The starting design is a 63-residue minibinder that lays two helices and their connecting loop against an N-acetylmuramoyl-L-alanine amidase domain-containing protein from Phascolarctobacterium. All structures here are predicted, and every effect on binding is computed from them rather than measured.

Target sequence: MQMQISSAPLLTAAKLAELVALGHNRISQIYLHWTAGHYGQLYDDYHFNIDADGSIYQTCTQLTELKSHTWHRNTGAIGIALCCACGALPHNGRDTEFGKFPPTPRQIDAAGKLVAKLAQGLNIPIDRGNVLTHCEAALIDGYGPYSGDAETRWDLWYLRDSPGDGAIKPGGQVIRGKALSYAKSSPLV

Starting binder: SRLEELEAEYKELKKKRYKLNKELVKNEDLAKGDPDVKRQMKEVNKEIDKVEEEIKEEKKKLQ

Predicted complex (target, then binder):
């Protein structure tokens, strides 16, 4: 069960730099989620919450703070959640029903930018071994879609590539692709 | 000390998991993969959870 909170500060460039410095050599992986909640609902289970307008909230005091985001994979790892997808249904993946609170273009874009900044600052490779969606981690661990487990851990299985070509693609591919693009065009200062 | 032994064990378990993870991501479809490697992944995850709890308890004794 996720721990909803009423407010958190917006992430600033200065605070991000501070978090990265304190997390240096202590963080090796980034896990991407959606909250399965409404827009505007923030949860303390993640280091960052990204709301529908693309605003990034800092929901941790340090990157090493233990959060309960990804089963077996919480220590030494950052959890980033898109505040969206309440009522979403996975079906067979590509035909995901995103519900009344779909991931927004601004959320997806902000996730890519944040991943790029964190990965560059923490020297984390942007690949399927080190920057994963919850669904990808679950599949690797023998859970997730097709496992027959009632708790399939399927968030971000697929996303609409928006901003982008608008096609439905594996969610990790969408966000890692944007992060790689931002890393090339906006080197860490 | 007991904490140093646990932290060394933890580090080795994380290395083992990383190696298993690299093997499994060679599959384009992550739902596919050698069942034996996936079984090993589940076992190492259980061991990591156990060692993490032991580290937590050992740190409490040192406060």

On the binder's first helix, R17 and N21 hydrogen bond to the target's H72 backbone and R73, respectively, while L24 and V25 rest on target I140. The binder loop meets target R128 and sets L30 against a target helix. The second helix runs past target L139 to Y143 and on to the loop bearing target H72. This design serves as the current lead until a variant displaces it.

## Variant 1: Y18F + E28L

Y18F + E28L is strongly disfavored by the calculation, which finds no reliable placement for the binder. In the current lead, Y18 grazes target N130, and the backbone of loop residue E28 hydrogen bonds to target R128. Leucine could in principle keep a backbone bond, so these contacts do not explain the result, and neither mutation can be blamed alone.

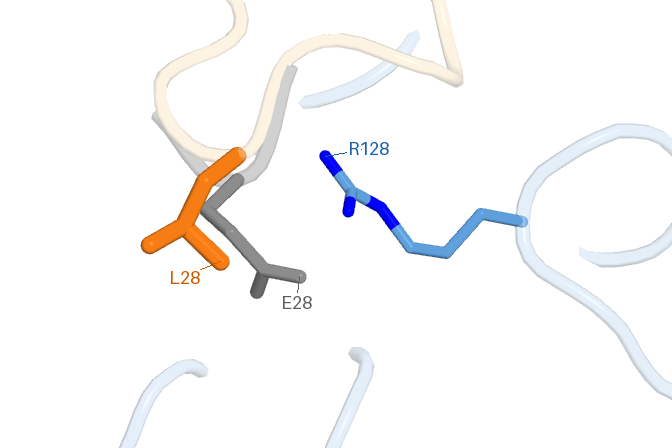
Binder mutation E28L beside target R128, with the old side chain in gray, the new one in orange and the target in blue. Each close-up shows one of several predicted models, with close polar atoms joined by dashes; the text goes by what most predictions agree on, which may be fewer bonds.

## Variant 2: L24V

The calculation strongly disfavors L24V. Leucine on the first helix lies against target I140, whereas the valine variant has no convincing bound arrangement. Valine is shorter and branches next to the backbone, so it may both reach less well and suit the helix less.

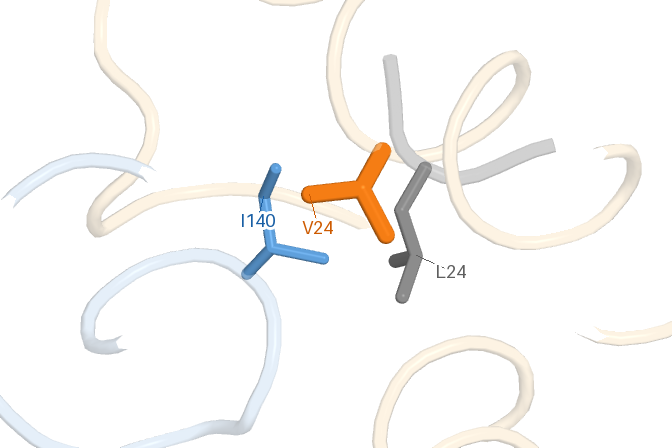
Binder mutation L24V next to target I140.

## Variant 3: K22Q + D49Y

K22Q + D49Y is favored and becomes the current lead. On the first helix, K22 has no lasting partner, but the neutral glutamine settles against target G129. On the second, tyrosine trades the aspartate's hydrogen bond to target H72 for packing against that residue.

Elsewhere, binder Y18 and E52 gain hydrogen bonds to target N130 and H72, respectively, while binder L24, M41 and K42 lose some packing. The added contact at position 22 plausibly helps, though the two mutations are not separated here.

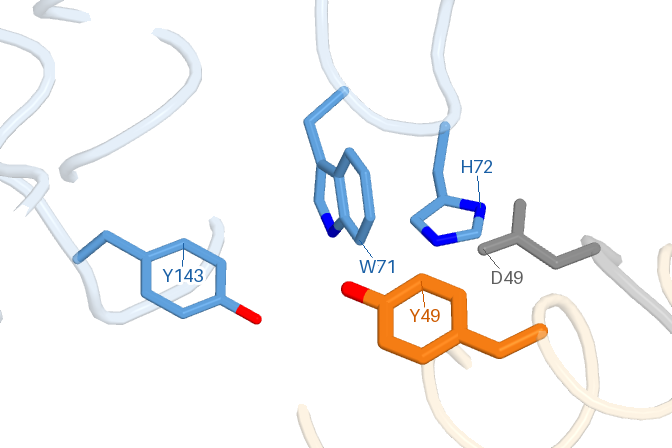
Binder mutation D49Y among target W71, H72 and Y143.

## Variant 4: V25Y

V25Y is heavily disfavored. Near the end of the first helix, valine nestles against target R128 and I140, and its backbone hydrogen bonds to that arginine. With tyrosine the complex cannot be modelled with confidence, suggesting that the site has too little room for an aromatic ring.

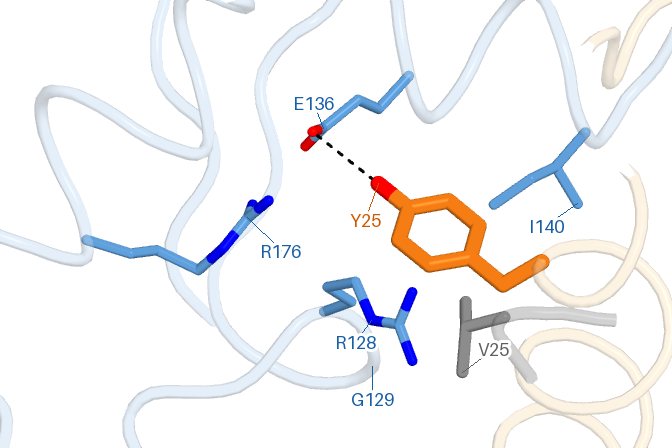
Binder mutation V25Y with target R128, G129, E136, I140 and R176.

## Variant 5: Q22K + E52R

The pair Q22K + E52R is disfavored by a wide margin, and the binder's placement becomes uncertain. In the current lead, Q22 touches target G129, while E52 on the second helix both packs against and hydrogen bonds to target H72. Both mutations add positive charge, which may be unwelcome on a surface bearing target R73 and R128.

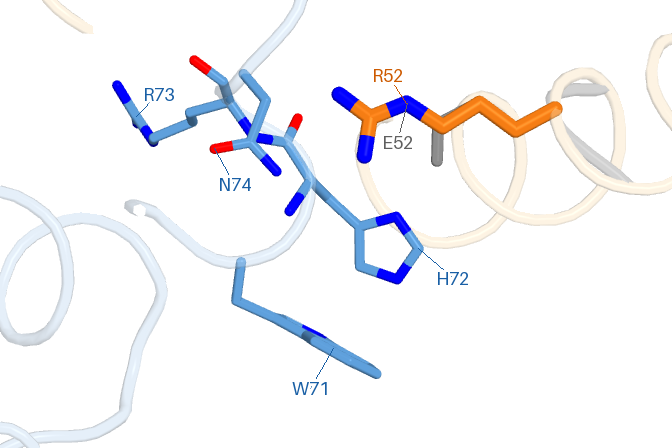
Binder mutation E52R, overlaid on the earlier design's pose, with target W71, H72, R73 and N74.

## Variant 6: Y49M

The calculation disfavors Y49M. Methionine still lies against target H72, binder N21 gains a hydrogen bond to the target G129 backbone, and binder L24 returns to target I140. The contacts therefore offer no clear explanation, although a flexible, nonpolar chain may be a poorer partner for histidine than tyrosine is.

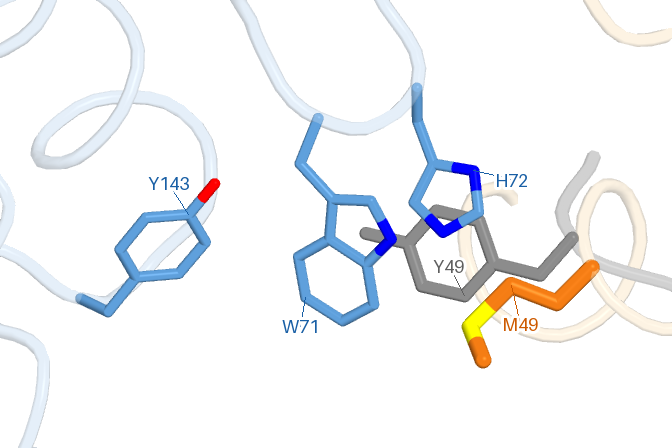
Binder mutation Y49M near target W71, H72 and Y143.

## Variant 7: R17P + E52K

R17P + E52K is strongly disfavored, leaving no dependable model of the complex. It replaces two hydrogen-bonding partners of target H72, one on each binder helix. Proline lacks a backbone amide hydrogen and probably disturbs the first helix, while lysine reverses the charge at position 52. Either could be responsible.

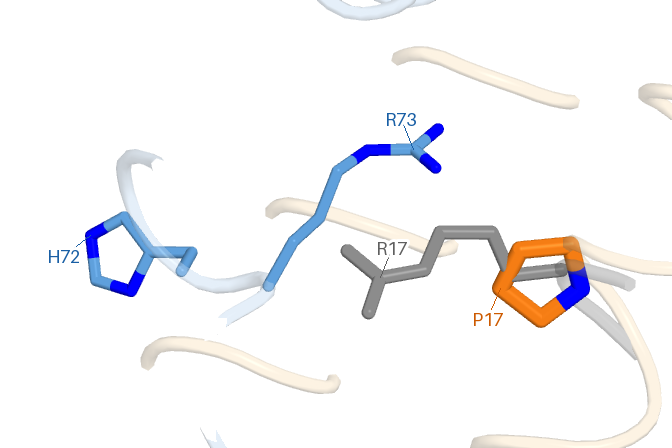
Binder mutation R17P, overlaid on the earlier design's pose, with target H72 and R73.

## Variant 8: R17K

R17K is favored by the calculation and joins K22Q and D49Y in the current lead. Arginine hydrogen bonds to the target H72 backbone. Lysine instead lies along target H72 and R73 and forms a salt bridge with target D141. Its charge is still close to target R73, but an acidic partner probably offsets that repulsion.

Other contacts adjust too. Binder Y10 and N21 gain hydrogen bonds to target T75 and the G129 backbone, respectively, and binder Y18 meets target Q29. In exchange, binder N45 and E52 lose hydrogen bonds, and N21 leaves target I140.

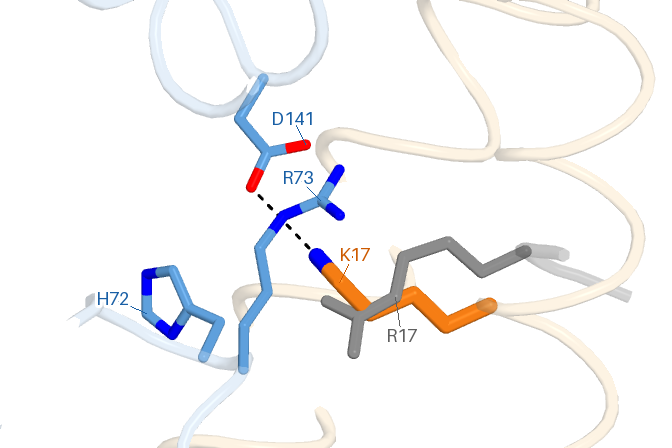
Binder mutation R17K with target H72, R73 and D141.

## Variant 9: E28A + Y49F

E28A + Y49F comes out disfavored. Alanine preserves the loop's backbone hydrogen bond to target R128, and phenylalanine packs against target H72, which tyrosine now only brushes. These contacts do not account for the decline. The missing glutamate charge or tyrosine hydroxyl might matter, but this pair cannot tell them apart.

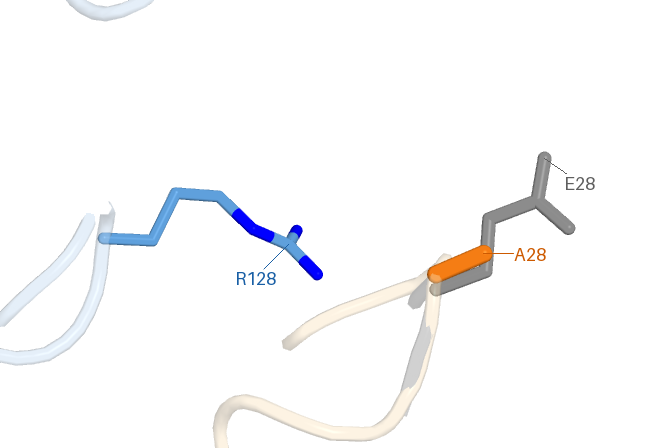
Binder mutation E28A beside target R128.

## Variant 10: N21T + Y49D

The calculation favors N21T + Y49D, making it the current lead, with K17 and Q22 retained. On the first helix, threonine keeps the hydrogen bond to target R73 but gives up the one to the target G129 backbone. Position 49 returns to its original aspartate, replacing a glancing contact with a hydrogen bond to target H72, and binder N45 gains packing against target W71. The restored bond and threonine's compact shape may both contribute.

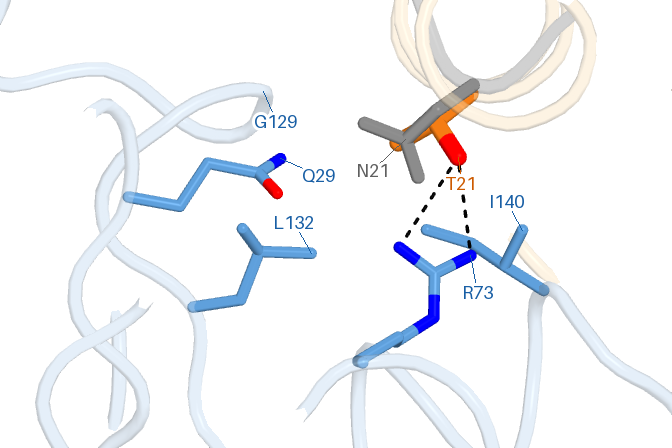
Binder mutation N21T among target Q29, R73, G129, L132 and I140.

## Variant 11: L30R

L30R is sharply disfavored. The loop leucine fits among target R128, E136, L139 and I140, and with arginine no trustworthy docking remains. A long, charged side chain probably suits neither the hydrophobic pair in this patch nor the neighboring target arginine.

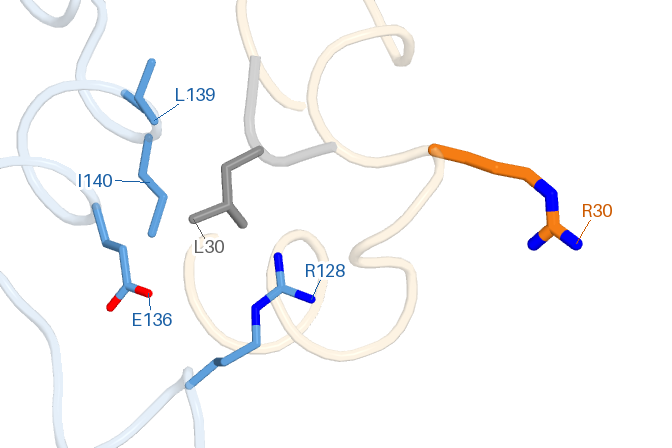
Binder mutation L30R, overlaid on the earlier design's pose, with target R128, E136, L139 and I140.

## Variant 12: K17Q + Q22K

Together, K17Q + Q22K are disfavored by the calculation. Binder Q17 hydrogen bonds to the target H72 backbone and still touches target R73, but cannot form the salt bridge to target D141. Binder K22 gains a salt bridge to target D127 at the cost of glutamine's packing and hydrogen bond with target G129. The new ion pair apparently does not repay the combined losses.

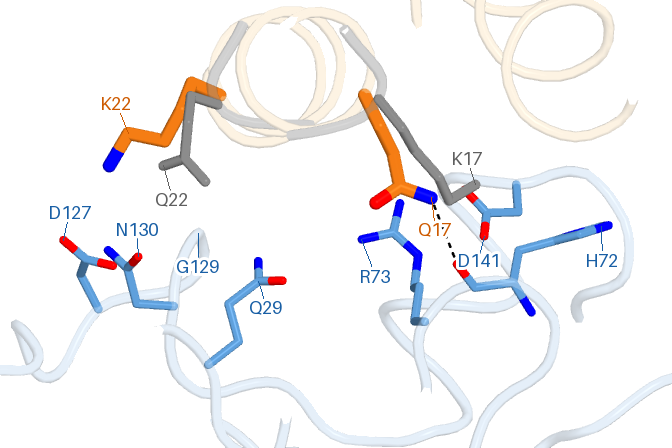
Binder mutations K17Q + Q22K with target Q29, H72, R73, D127, G129, N130 and D141.

## Variant 13: M41V

M41V is strongly disfavored. Methionine on the second helix only skims target R73, I140 and D141, whereas valine packs against target D141. However, binder K17 loses its packing with target H72, as does binder N45 with target W71. Valine's branching may unsettle the helix or its seating, so even a light contact is not necessarily free to change.

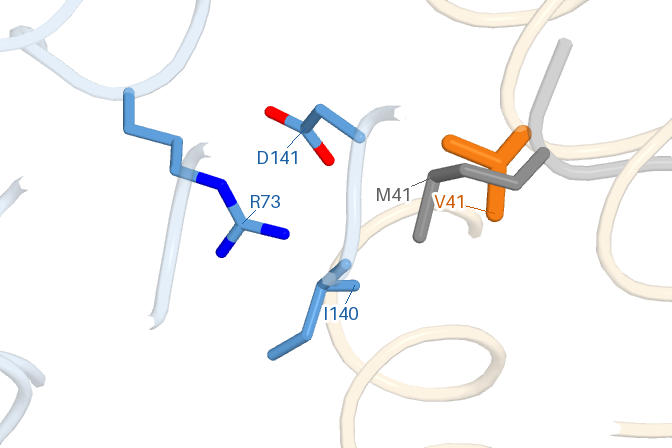
Binder mutation M41V near target R73, I140 and D141.

## Variant 14: A31G

The calculation disfavors A31G. The loop alanine makes marginal contact with target L139, and glycine has no consistent partner. Binder E28 and D29 gain salt bridges to target R128, but the binder's N27 backbone loses its bond to that residue, and binder Y10 and L24 lose packing. Glycine's flexibility may let the loop rearrange at the expense of the wider fit.

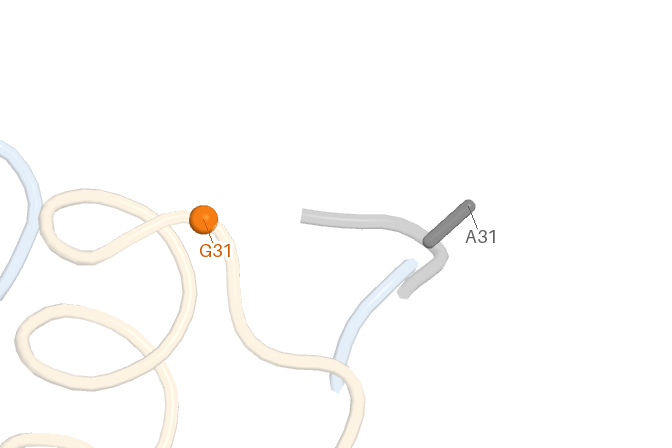
Binder mutation A31G, with the old binder overlaid on the new pose and no target residue near enough to draw.

## Variant 15: D49L

D49L is disfavored by a large margin, with no well-defined complex predicted. Aspartate hydrogen bonds to target H72, which leucine's side chain cannot do. Along with the methionine result, this suggests that a wholly nonpolar side chain is a poor match here.

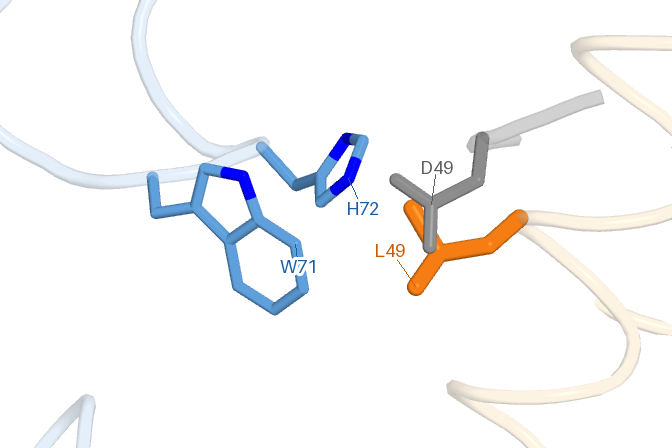
Binder mutation D49L beside target W71 and H72.

## Variant 16: N45F + D49L

The calculation strongly disfavors N45F + D49L. On the second helix, phenylalanine keeps asparagine's contacts with target W71 and H72 and adds target D141 and Y143. Leucine replaces aspartate's hydrogen bond with packing against target W71 and H72.

The binder shifts, however: its E28 reaches target R94 and P170, while its Y10 and K17 lose their packing. The larger hydrophobic patch seems to gain local contact by pulling the first helix away from its partners.

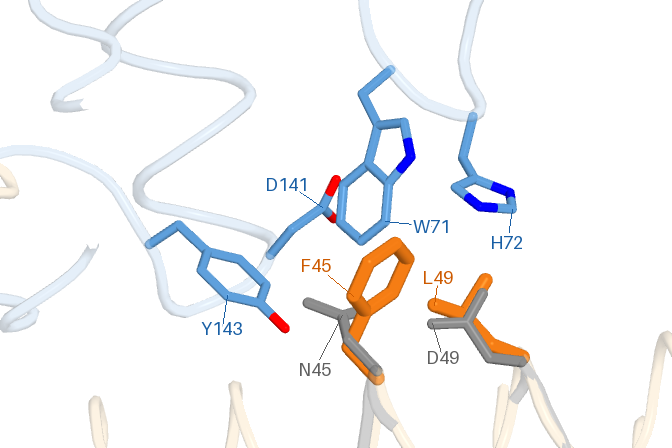
Binder mutations N45F + D49L, with the old binder overlaid on the new pose, among target W71, H72, D141 and Y143.

## Variant 17: Y10H + E52R

Y10H + E52R is heavily disfavored, and the binder finds no reliable position. In the current lead, Y10 on the first helix rests on target T75, and E52 only grazes target H72. Every variant with a positive residue at position 52 fares badly, hinting at repulsion from target R73, but each also carries another mutation.

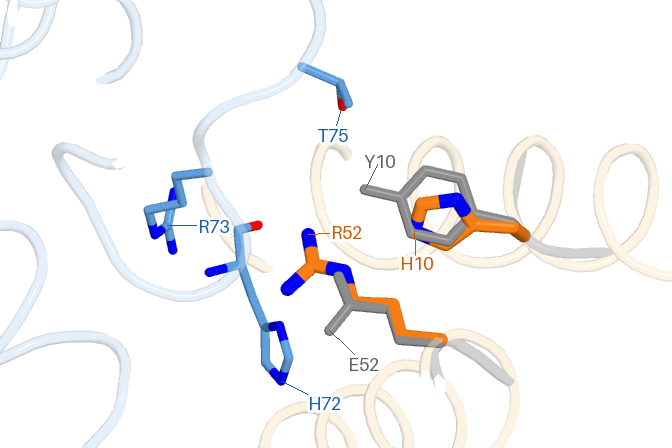
Binder mutations Y10H + E52R, overlaid on the earlier design's pose, with target H72, R73 and T75.

## Variant 18: K17D + L24I

K17D + L24I is strongly disfavored by the calculation, which yields no credible bound structure. Aspartate puts a short, negative side chain where lysine pairs with target D141. Isoleucine, like valine before it, brings branching next to the backbone where leucine meets target I140. Both are plausible liabilities.

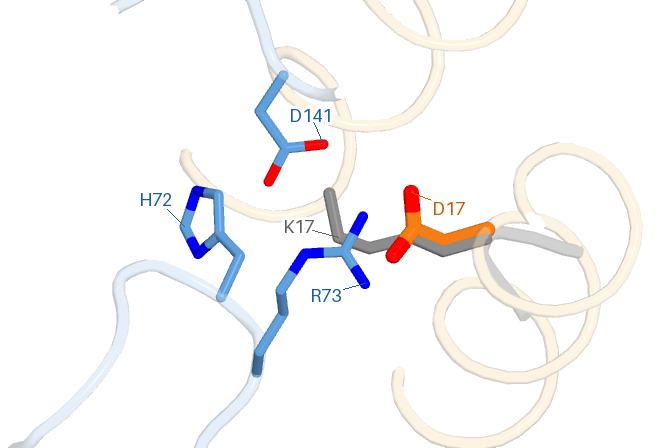
Binder mutation K17D, overlaid on the earlier design's pose, with target H72, R73 and D141.

## The resulting design

The best design overall is variant 10, which differs from the start by R17K + N21T + K22Q. The calculation favors it strongly over the starting design and predicts its interface with confidence.

Final binder: SRLEELEAEYKELKKKKYKLTQELVKNEDLAKGDPDVKRQMKEVNKEIDKVEEEIKEEKKKLQ

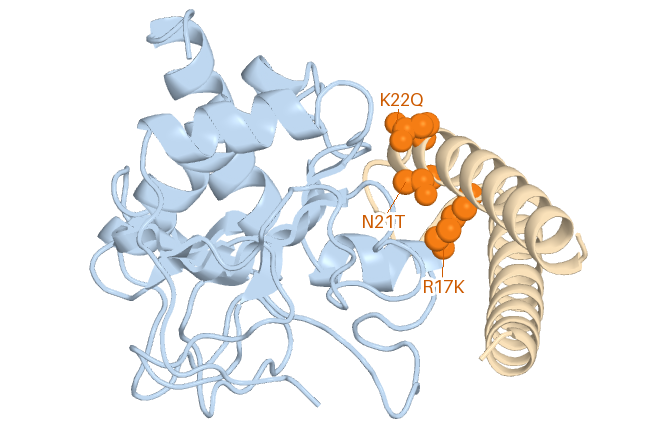
The whole final complex, with the target in pale blue, the binder in pale orange and the side chains changed from the start as orange spheres.

Against this target, the predictions favor polar partners for the target's loops. On the binder's first helix, that means lysine at 17 to reach target D141, a small hydrogen-bonding residue at 21 for target R73, and glutamine at 22 for target G129, with tyrosines at 10 and 18 meeting target T75 and N130. On the second helix, the preferred design places N45 and D49 against target H72.

Around target L139 and I140, the predictions favor closely fitted aliphatic side chains, namely binder L24, V25 and L30, beside a loop whose backbone bonds to target R128. They argue against extra bulk at binder position 25, positive charge at 30, valine at 24 or 41, glycine at 31 and wholly nonpolar residues at 49. Proline or aspartate at 17 and positive charge at 52 also look unfavorable, though that evidence comes only from paired mutations.